# Side chains at a nanobody interface with prefoldin

The target is putative prefoldin subunit 2 from Entamoeba.

Target sequence: MNPEQAALQQFQQLKQDQNVLARQLADMDSTLKEHKLVLDTLSKVEPSRKCFRLINGVMVERTASEIIPAINKSIEQIQKLMKEVNDNIAAKTSEINKFMEHYKIQQRDQPIIAQA

Starting nanobody, numbered sequentially along the chain: QVQLVESGGGLVQAGGSLRLSCAASGFTNSHTVIAWFRRAPGKEREFVAAIRWGSGSTYYTDSVKGRFTISRDHAKNTVSLQMNSLRPEDTAVYYCARLDMYPGIIILNDDTYWGQGTRVTVSA

The predicted pose of the binder on its target:
Amino acid sequence: MNPEQAALQQFQQLKQDQNVLARQLADMDSTLKEHKLVLDTLSKVEPSRKCFRLINGVMVERTASEIIPAINKSIEQIQKLMKEVNDNIAAKTSEINKFMEHYKIQQRDQPIIAQA
Amino acid sequence: QVQLVESGGGLVQAGGSLRLSCAASGFTNSHTVIAWFRRAPGKEREFVAAIRWGSGSTYYTDSVKGRFTISRDHAKNTVSLQMNSLRPEDTAVYYCARLDMYPGIIILNDDTYWGQGTRVTVSA
């Protein structure tokens, strides 16, 4: 494989890595919005409202007041993980920008007139 | 408008089987959960089983797990409850309900639509 083909393959891998991270963030954001909707819904019903929560593969009866703290904790955990993924996206974006800057400079300096 | 029609109830001996069906019309999408509840004489409705329409994920109350199986048929817009090894304590009116989807949580809202119910009687 010549150097130009190797560079293209590496760039494509970096872009694929970036796309994976972006999809992970979008999935986490969707999950976060669902949790916030649940919390909003639970805040509108009486604290003793019968609900059913999935625990270890079994639907268990719980009240709204029992579920709210668990949902808040899940929201906090999702937000922490989303911050980590955002940091990784920023790092990958910087890596890609440095790669593009180096590659474009080397391509412009090549004597392309000698090639058809 | 959501419409729910249950069928398949009847009289059966203990140890026997019945298959309930719920025909759902209206807005059925990948986020919909269809559930079965039951009400024994003198008791409040209790959760029996549910299925997420899109993913097919199933959920059961502990007392029916292993005996009852919930399934869905996208082509017919139906949800079925196969009830095996029936016991006299399974005697109840069984209701189908369409619920809003929440991650791992089912909430009984005041405007939850219920079907008319189908009676299941299990004789000793």

All structures and binding effects described here are computed predictions, and none has been measured.

## The CDR3 loop and its surroundings

Binder D110, in CDR3, has no steady contact with the target, so what does D110G do? It ranks worse than the starting design, which remains the reference, the best design so far. The variant has no reliable modelled placement. Direct contacts do not explain this, though glycine may make the loop too flexible.

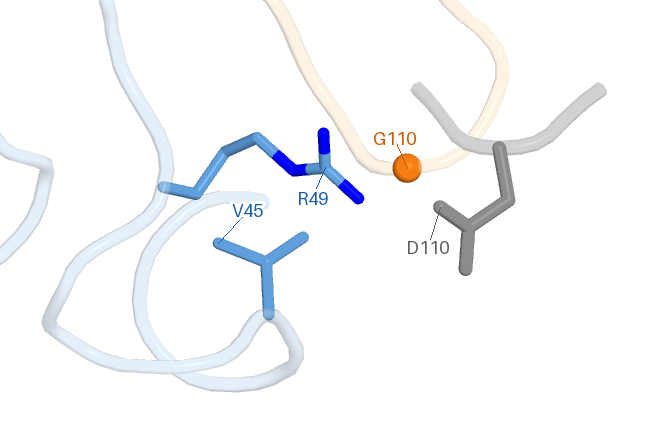
D110G near target V45 and R49, with the old side chain gray, the new one orange and target residues blue. Here and below, any dashes link polar atoms that lie close in one sampled model; the text goes by what most predictions agree on, which may be fewer bonds.

Binder I106 forms a backbone hydrogen bond with target F52 and rests against target F52 and M59. What follows from I106L? Predicted affinity decreases, and the binding geometry becomes uncertain. Leucine matches isoleucine in size and is similarly hydrophobic, so side-chain shape probably matters here.

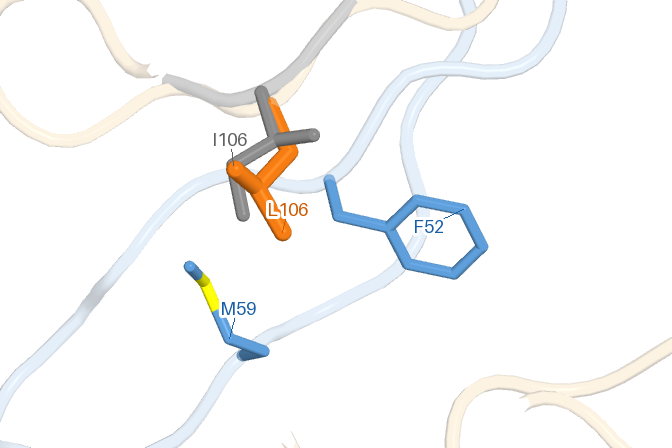
I106L beside target F52 and M59.

What about V33A with Y102R, where binder V33 in CDR1 makes no lasting contact and Y102 lies against target L37 and V38? The pair ranks about level with the reference and is not kept. R102 retains the contact with target V38 but not L37. Its long aliphatic stem may partly stand in for the ring.

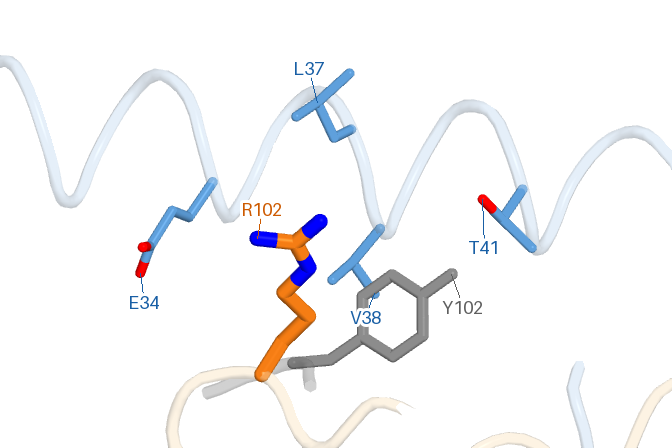
Y102R with target E34, L37, V38 and T41.

Binder T58 in CDR2 has no regular target partner, and N109 only grazes target T41 and R49. How do T58S and N109R fare together? They score above the reference, and both are carried forward. S58 still has no partner and R109 merely brushes target R49, but binder L108 gains a backbone hydrogen bond with target K50 while losing contact with target F52. The benefit may come from this adjustment of the loop, though neither mutation can be credited alone.

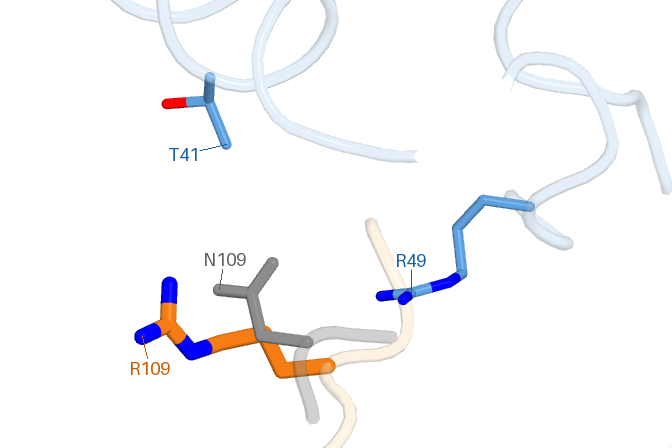
N109R near target T41 and R49.

## Along the target's strands

The backbone of binder L108 now hydrogen-bonds to target R49 and K50. What happens with L108Q? The predicted effect is negative. Q108 keeps both bonds, while the backbone bond between binder Y60 and target M59 disappears. A polar side chain here may change how the nanobody sits, even with the local bonds intact.

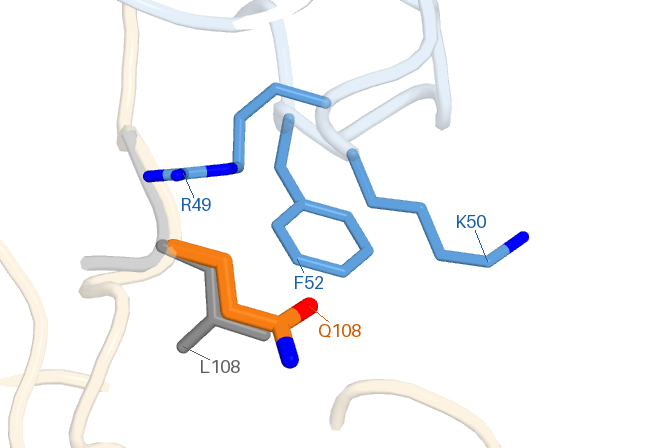
L108Q with target R49, K50 and F52.

What if L108D changes that same neighbor of target R49 and K50, while I106V shortens the side chain lying on target F52 and M59? This variant ranks far worse, and its complex cannot be modelled with confidence. Valine may leave a gap, and aspartate may be costly to strip of water, but the trial does not separate the two.

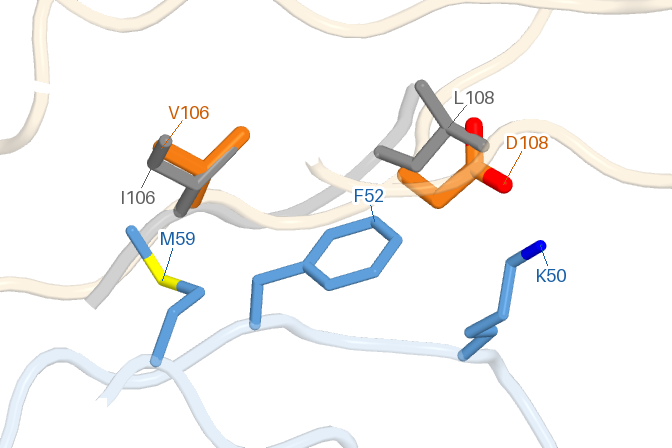
L108D and I106V beside target K50, F52 and M59.

How does I106Q alone affect the same contact with target F52 and M59? Predicted affinity decreases sharply, and no dependable arrangement emerges. The likely problem is a polar amide between aromatic and methionine side chains, which offer little to replace its hydrogen bonds with water.

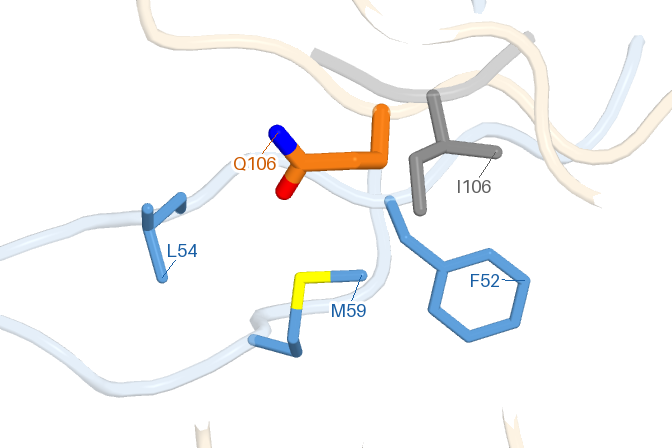
I106Q among target F52, L54 and M59.

Binder Y59 in CDR2 covers target L54 and M59, next to the patch where I106 meets target F52 and M59. Where do Y59V and I106Y leave the design? It scores below the reference. V59 keeps only target L54, and Y106 retains its backbone bond but packs only against target M59.

New contacts form with target V38, T41 and F52, yet binder E44 loses its salt bridge to target K50, and binder Y60 and G104 lose their backbone bonds. Moving bulk between the two positions seems to shift the whole interface.

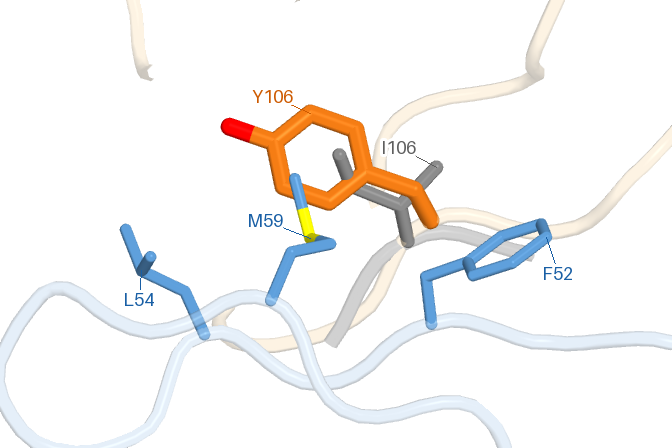
I106Y with target F52, L54 and M59.

And Y59I by itself, replacing the ring over target L54 and M59 with a branched hydrocarbon? The variant is far inferior by the score, with no trustworthy position on the target. Hydrophobicity alone appears insufficient, perhaps because a flat ring spans both target residues more readily.

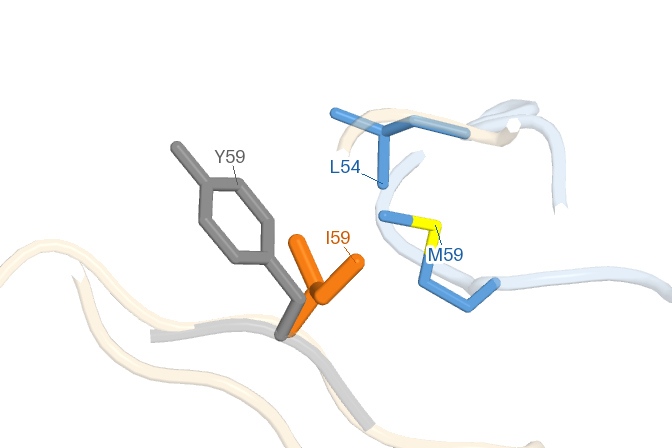
Y59I laid onto the earlier design's pose, with target L54 and M59.

## Between the target's helix and strand

Y59F removes the hydroxyl from the ring on target L54 and M59, while Y102E puts an acid in place of the ring beside target V38. What is their joint effect? The predicted effect is strongly negative, and the binding mode is unresolved. Glutamate may suit this partly hydrophobic helix poorly, especially with target E34 nearby, although a cost from the missing hydroxyl cannot be excluded.

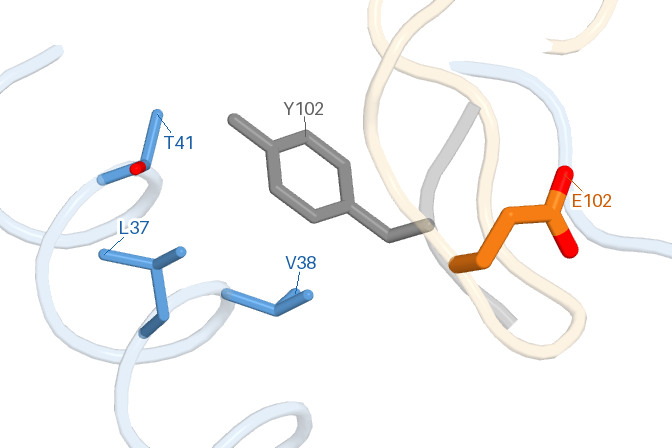
Y102E beside target L37, V38 and T41.

Binder G104 makes a backbone hydrogen bond with target L54. What does giving it a side chain through G104D do? Predicted affinity increases, and this variant becomes the reference. D104 preserves the backbone bond and adds a salt bridge to target R53. That charge pairing is the probable source of the gain in this version of the loop.

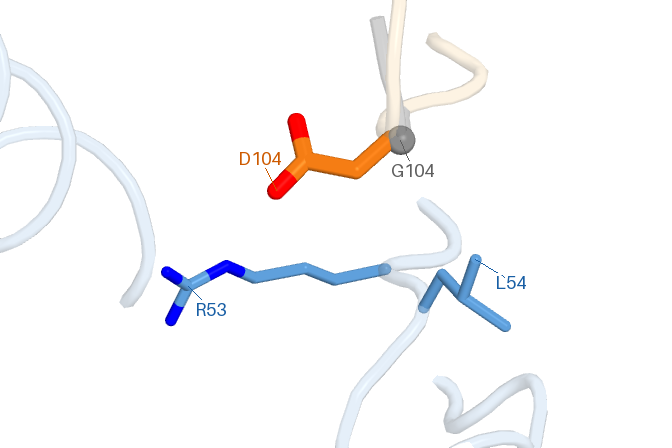
G104D with target R53 and L54.

Binder Y102 leans on target V38, and I106 still sits on target F52 and M59. How do Y102F and I106V, each removing one heavy atom, compare with the reference? They score far below it, and the model gives no convincing complex. Both trials containing I106V show large predicted losses, which casts suspicion on valine, but neither tests it alone.

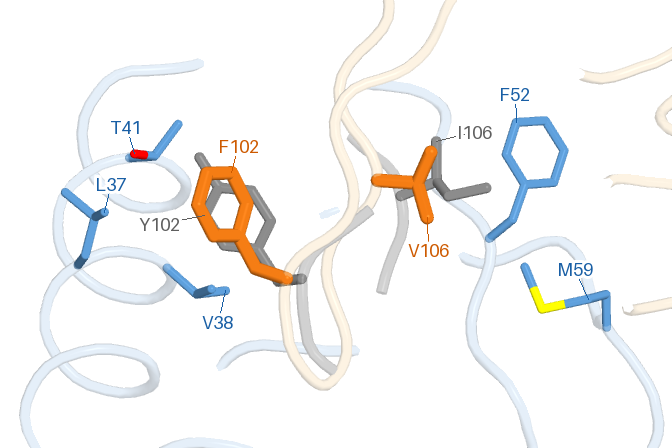
I106V and Y102F laid onto the earlier design's pose, with target L37, V38, T41, F52 and M59.

What happens when S57D alters a CDR2 residue with no stable contact, and D104G removes the side chain paired with target R53? The design ranks worse, so the reference keeps S57 and D104. D57 finds no partner, and G104 holds the backbone bond without the salt bridge. This fits the earlier gain from G104D, although S57D may contribute too.

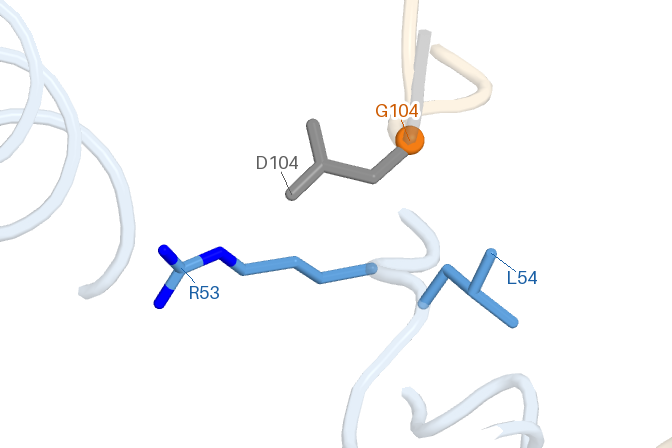
D104G beside target R53 and L54.

## CDR3 against the helical surface

Binder Y102 rests on target V38, while P103 only skims target E34. What comes of combining Y102R and P103A? The pair is superior by the score, and both enter the reference. R102 lies against target E34 and L37, and A103 touches target H35 while its backbone hydrogen-bonds to target E34. Binder M101 also reaches target L54, and I105 trades target I71 for V38.

Replacing proline frees a backbone amide for hydrogen bonding, and arginine complements the nearby acid. Either may help, although Y102R brings no gain in its earlier pairing with V33A.

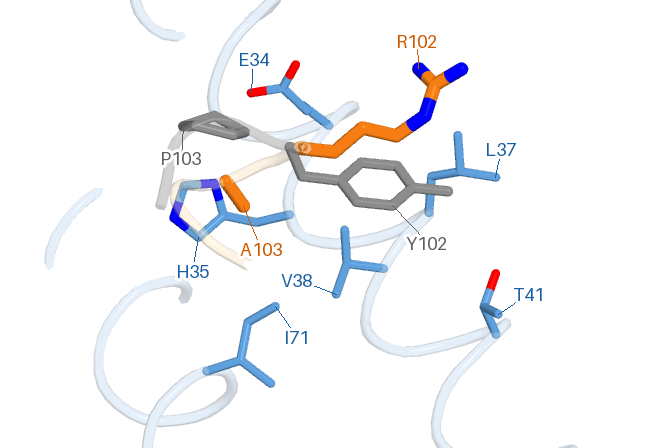
Y102R and P103A with target E34, H35, L37 and V38.

Binder I107 nestles against target T41, L42 and C51, so what does I107N do? Predicted affinity is essentially unchanged, and isoleucine stays. N107 still touches target L42 and hydrogen-bonds to target R49, while binder L108 loses its own bond to that arginine and regains target F52. The new interactions may offset those lost.

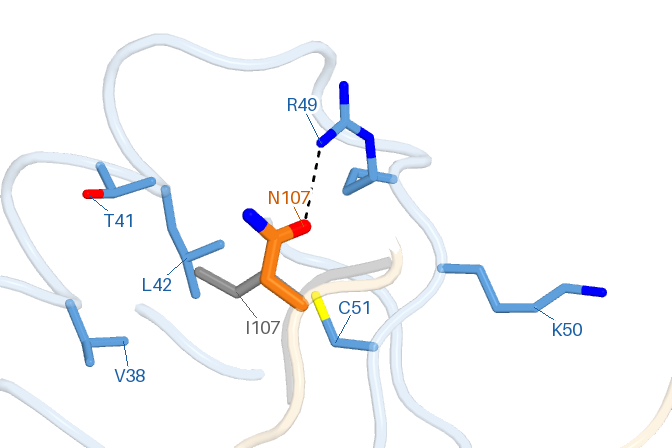
I107N among target T41, L42, R49 and C51.

Binder D104 now packs against and hydrogen-bonds to target L54, and R109 lightly touches target R49. How do D104G and R109L rank? They come out roughly even with the reference and are not adopted. G104 keeps the backbone bond, and L109 makes only glancing contact with target T41, V45 and R49. Elsewhere, binder L108 regains target F52, R102 leaves target E34, and D110 no longer sits near the like charge of target E46.

Aspartate may matter less here because the reference already lacks its salt bridge to target R53, or R109L may compensate for its removal.

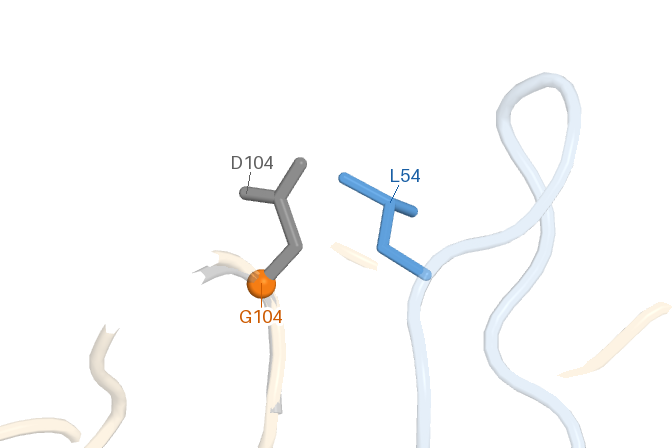
D104G beside target L54.

What if A103K and D104Q lengthen the residues that meet target E34 and H35, and target L54, respectively? Predicted affinity decreases. K103 spreads over target E34, H35 and V38 but lacks alanine's backbone bond, while Q104 keeps the contacts with target L54. Binder I105 recovers target I71, yet binder H31 and R102 lose target E34, and M101 loses target L54. The extra bulk may displace the loop, though neither mutation is isolated.

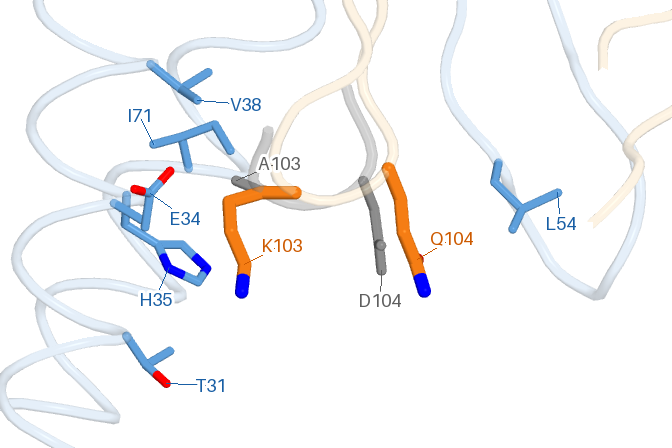
A103K and D104Q with target E34, H35, V38, L54 and I71.

## The whole interface

The best design carries T58S, Y102R, P103A, G104D and N109R. It ranks far better than the start, and its interface is modelled with confidence.

Final nanobody: QVQLVESGGGLVQAGGSLRLSCAASGFTNSHTVIAWFRRAPGKEREFVAAIRWGSGSSYYTDSVKGRFTISRDHAKNTVSLQMNSLRPEDTAVYYCARLDMRADIIILRDDTYWGQGTRVTVSA

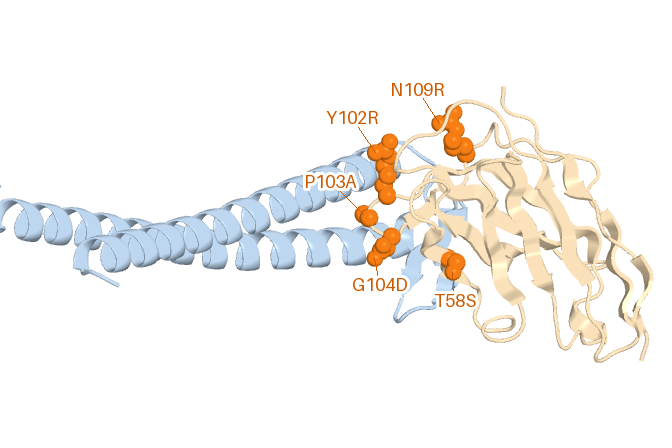
The final complex, with the target pale blue, the binder pale orange and side chains that differ from the start as orange spheres.

What does this target want from a binder? The predictions favor a CDR3 whose backbone at 104, 106 and 108 pairs with target L54, F52 and K50. They favor covering the hydrophobic patch of target F52, L54 and M59 with isoleucine at binder position 106 and tyrosine at 59, alongside framework F37 and F47, and keeping leucine at 108.

Near target E34, they favor arginine at 102 together with a small alanine at 103. Aspartate at 104 appears useful when it reaches target R53. Serine at 58 and arginine at 109 are favored as a pair, and position 107 accepts isoleucine or asparagine.

The predictions argue against reshaping 106, removing the ring at 59, placing polar side chains at 106 or 108, and putting glycine at 110. With less certainty, because these come in paired mutations, they also disfavor an acid at 102 and longer side chains at 103 and 104.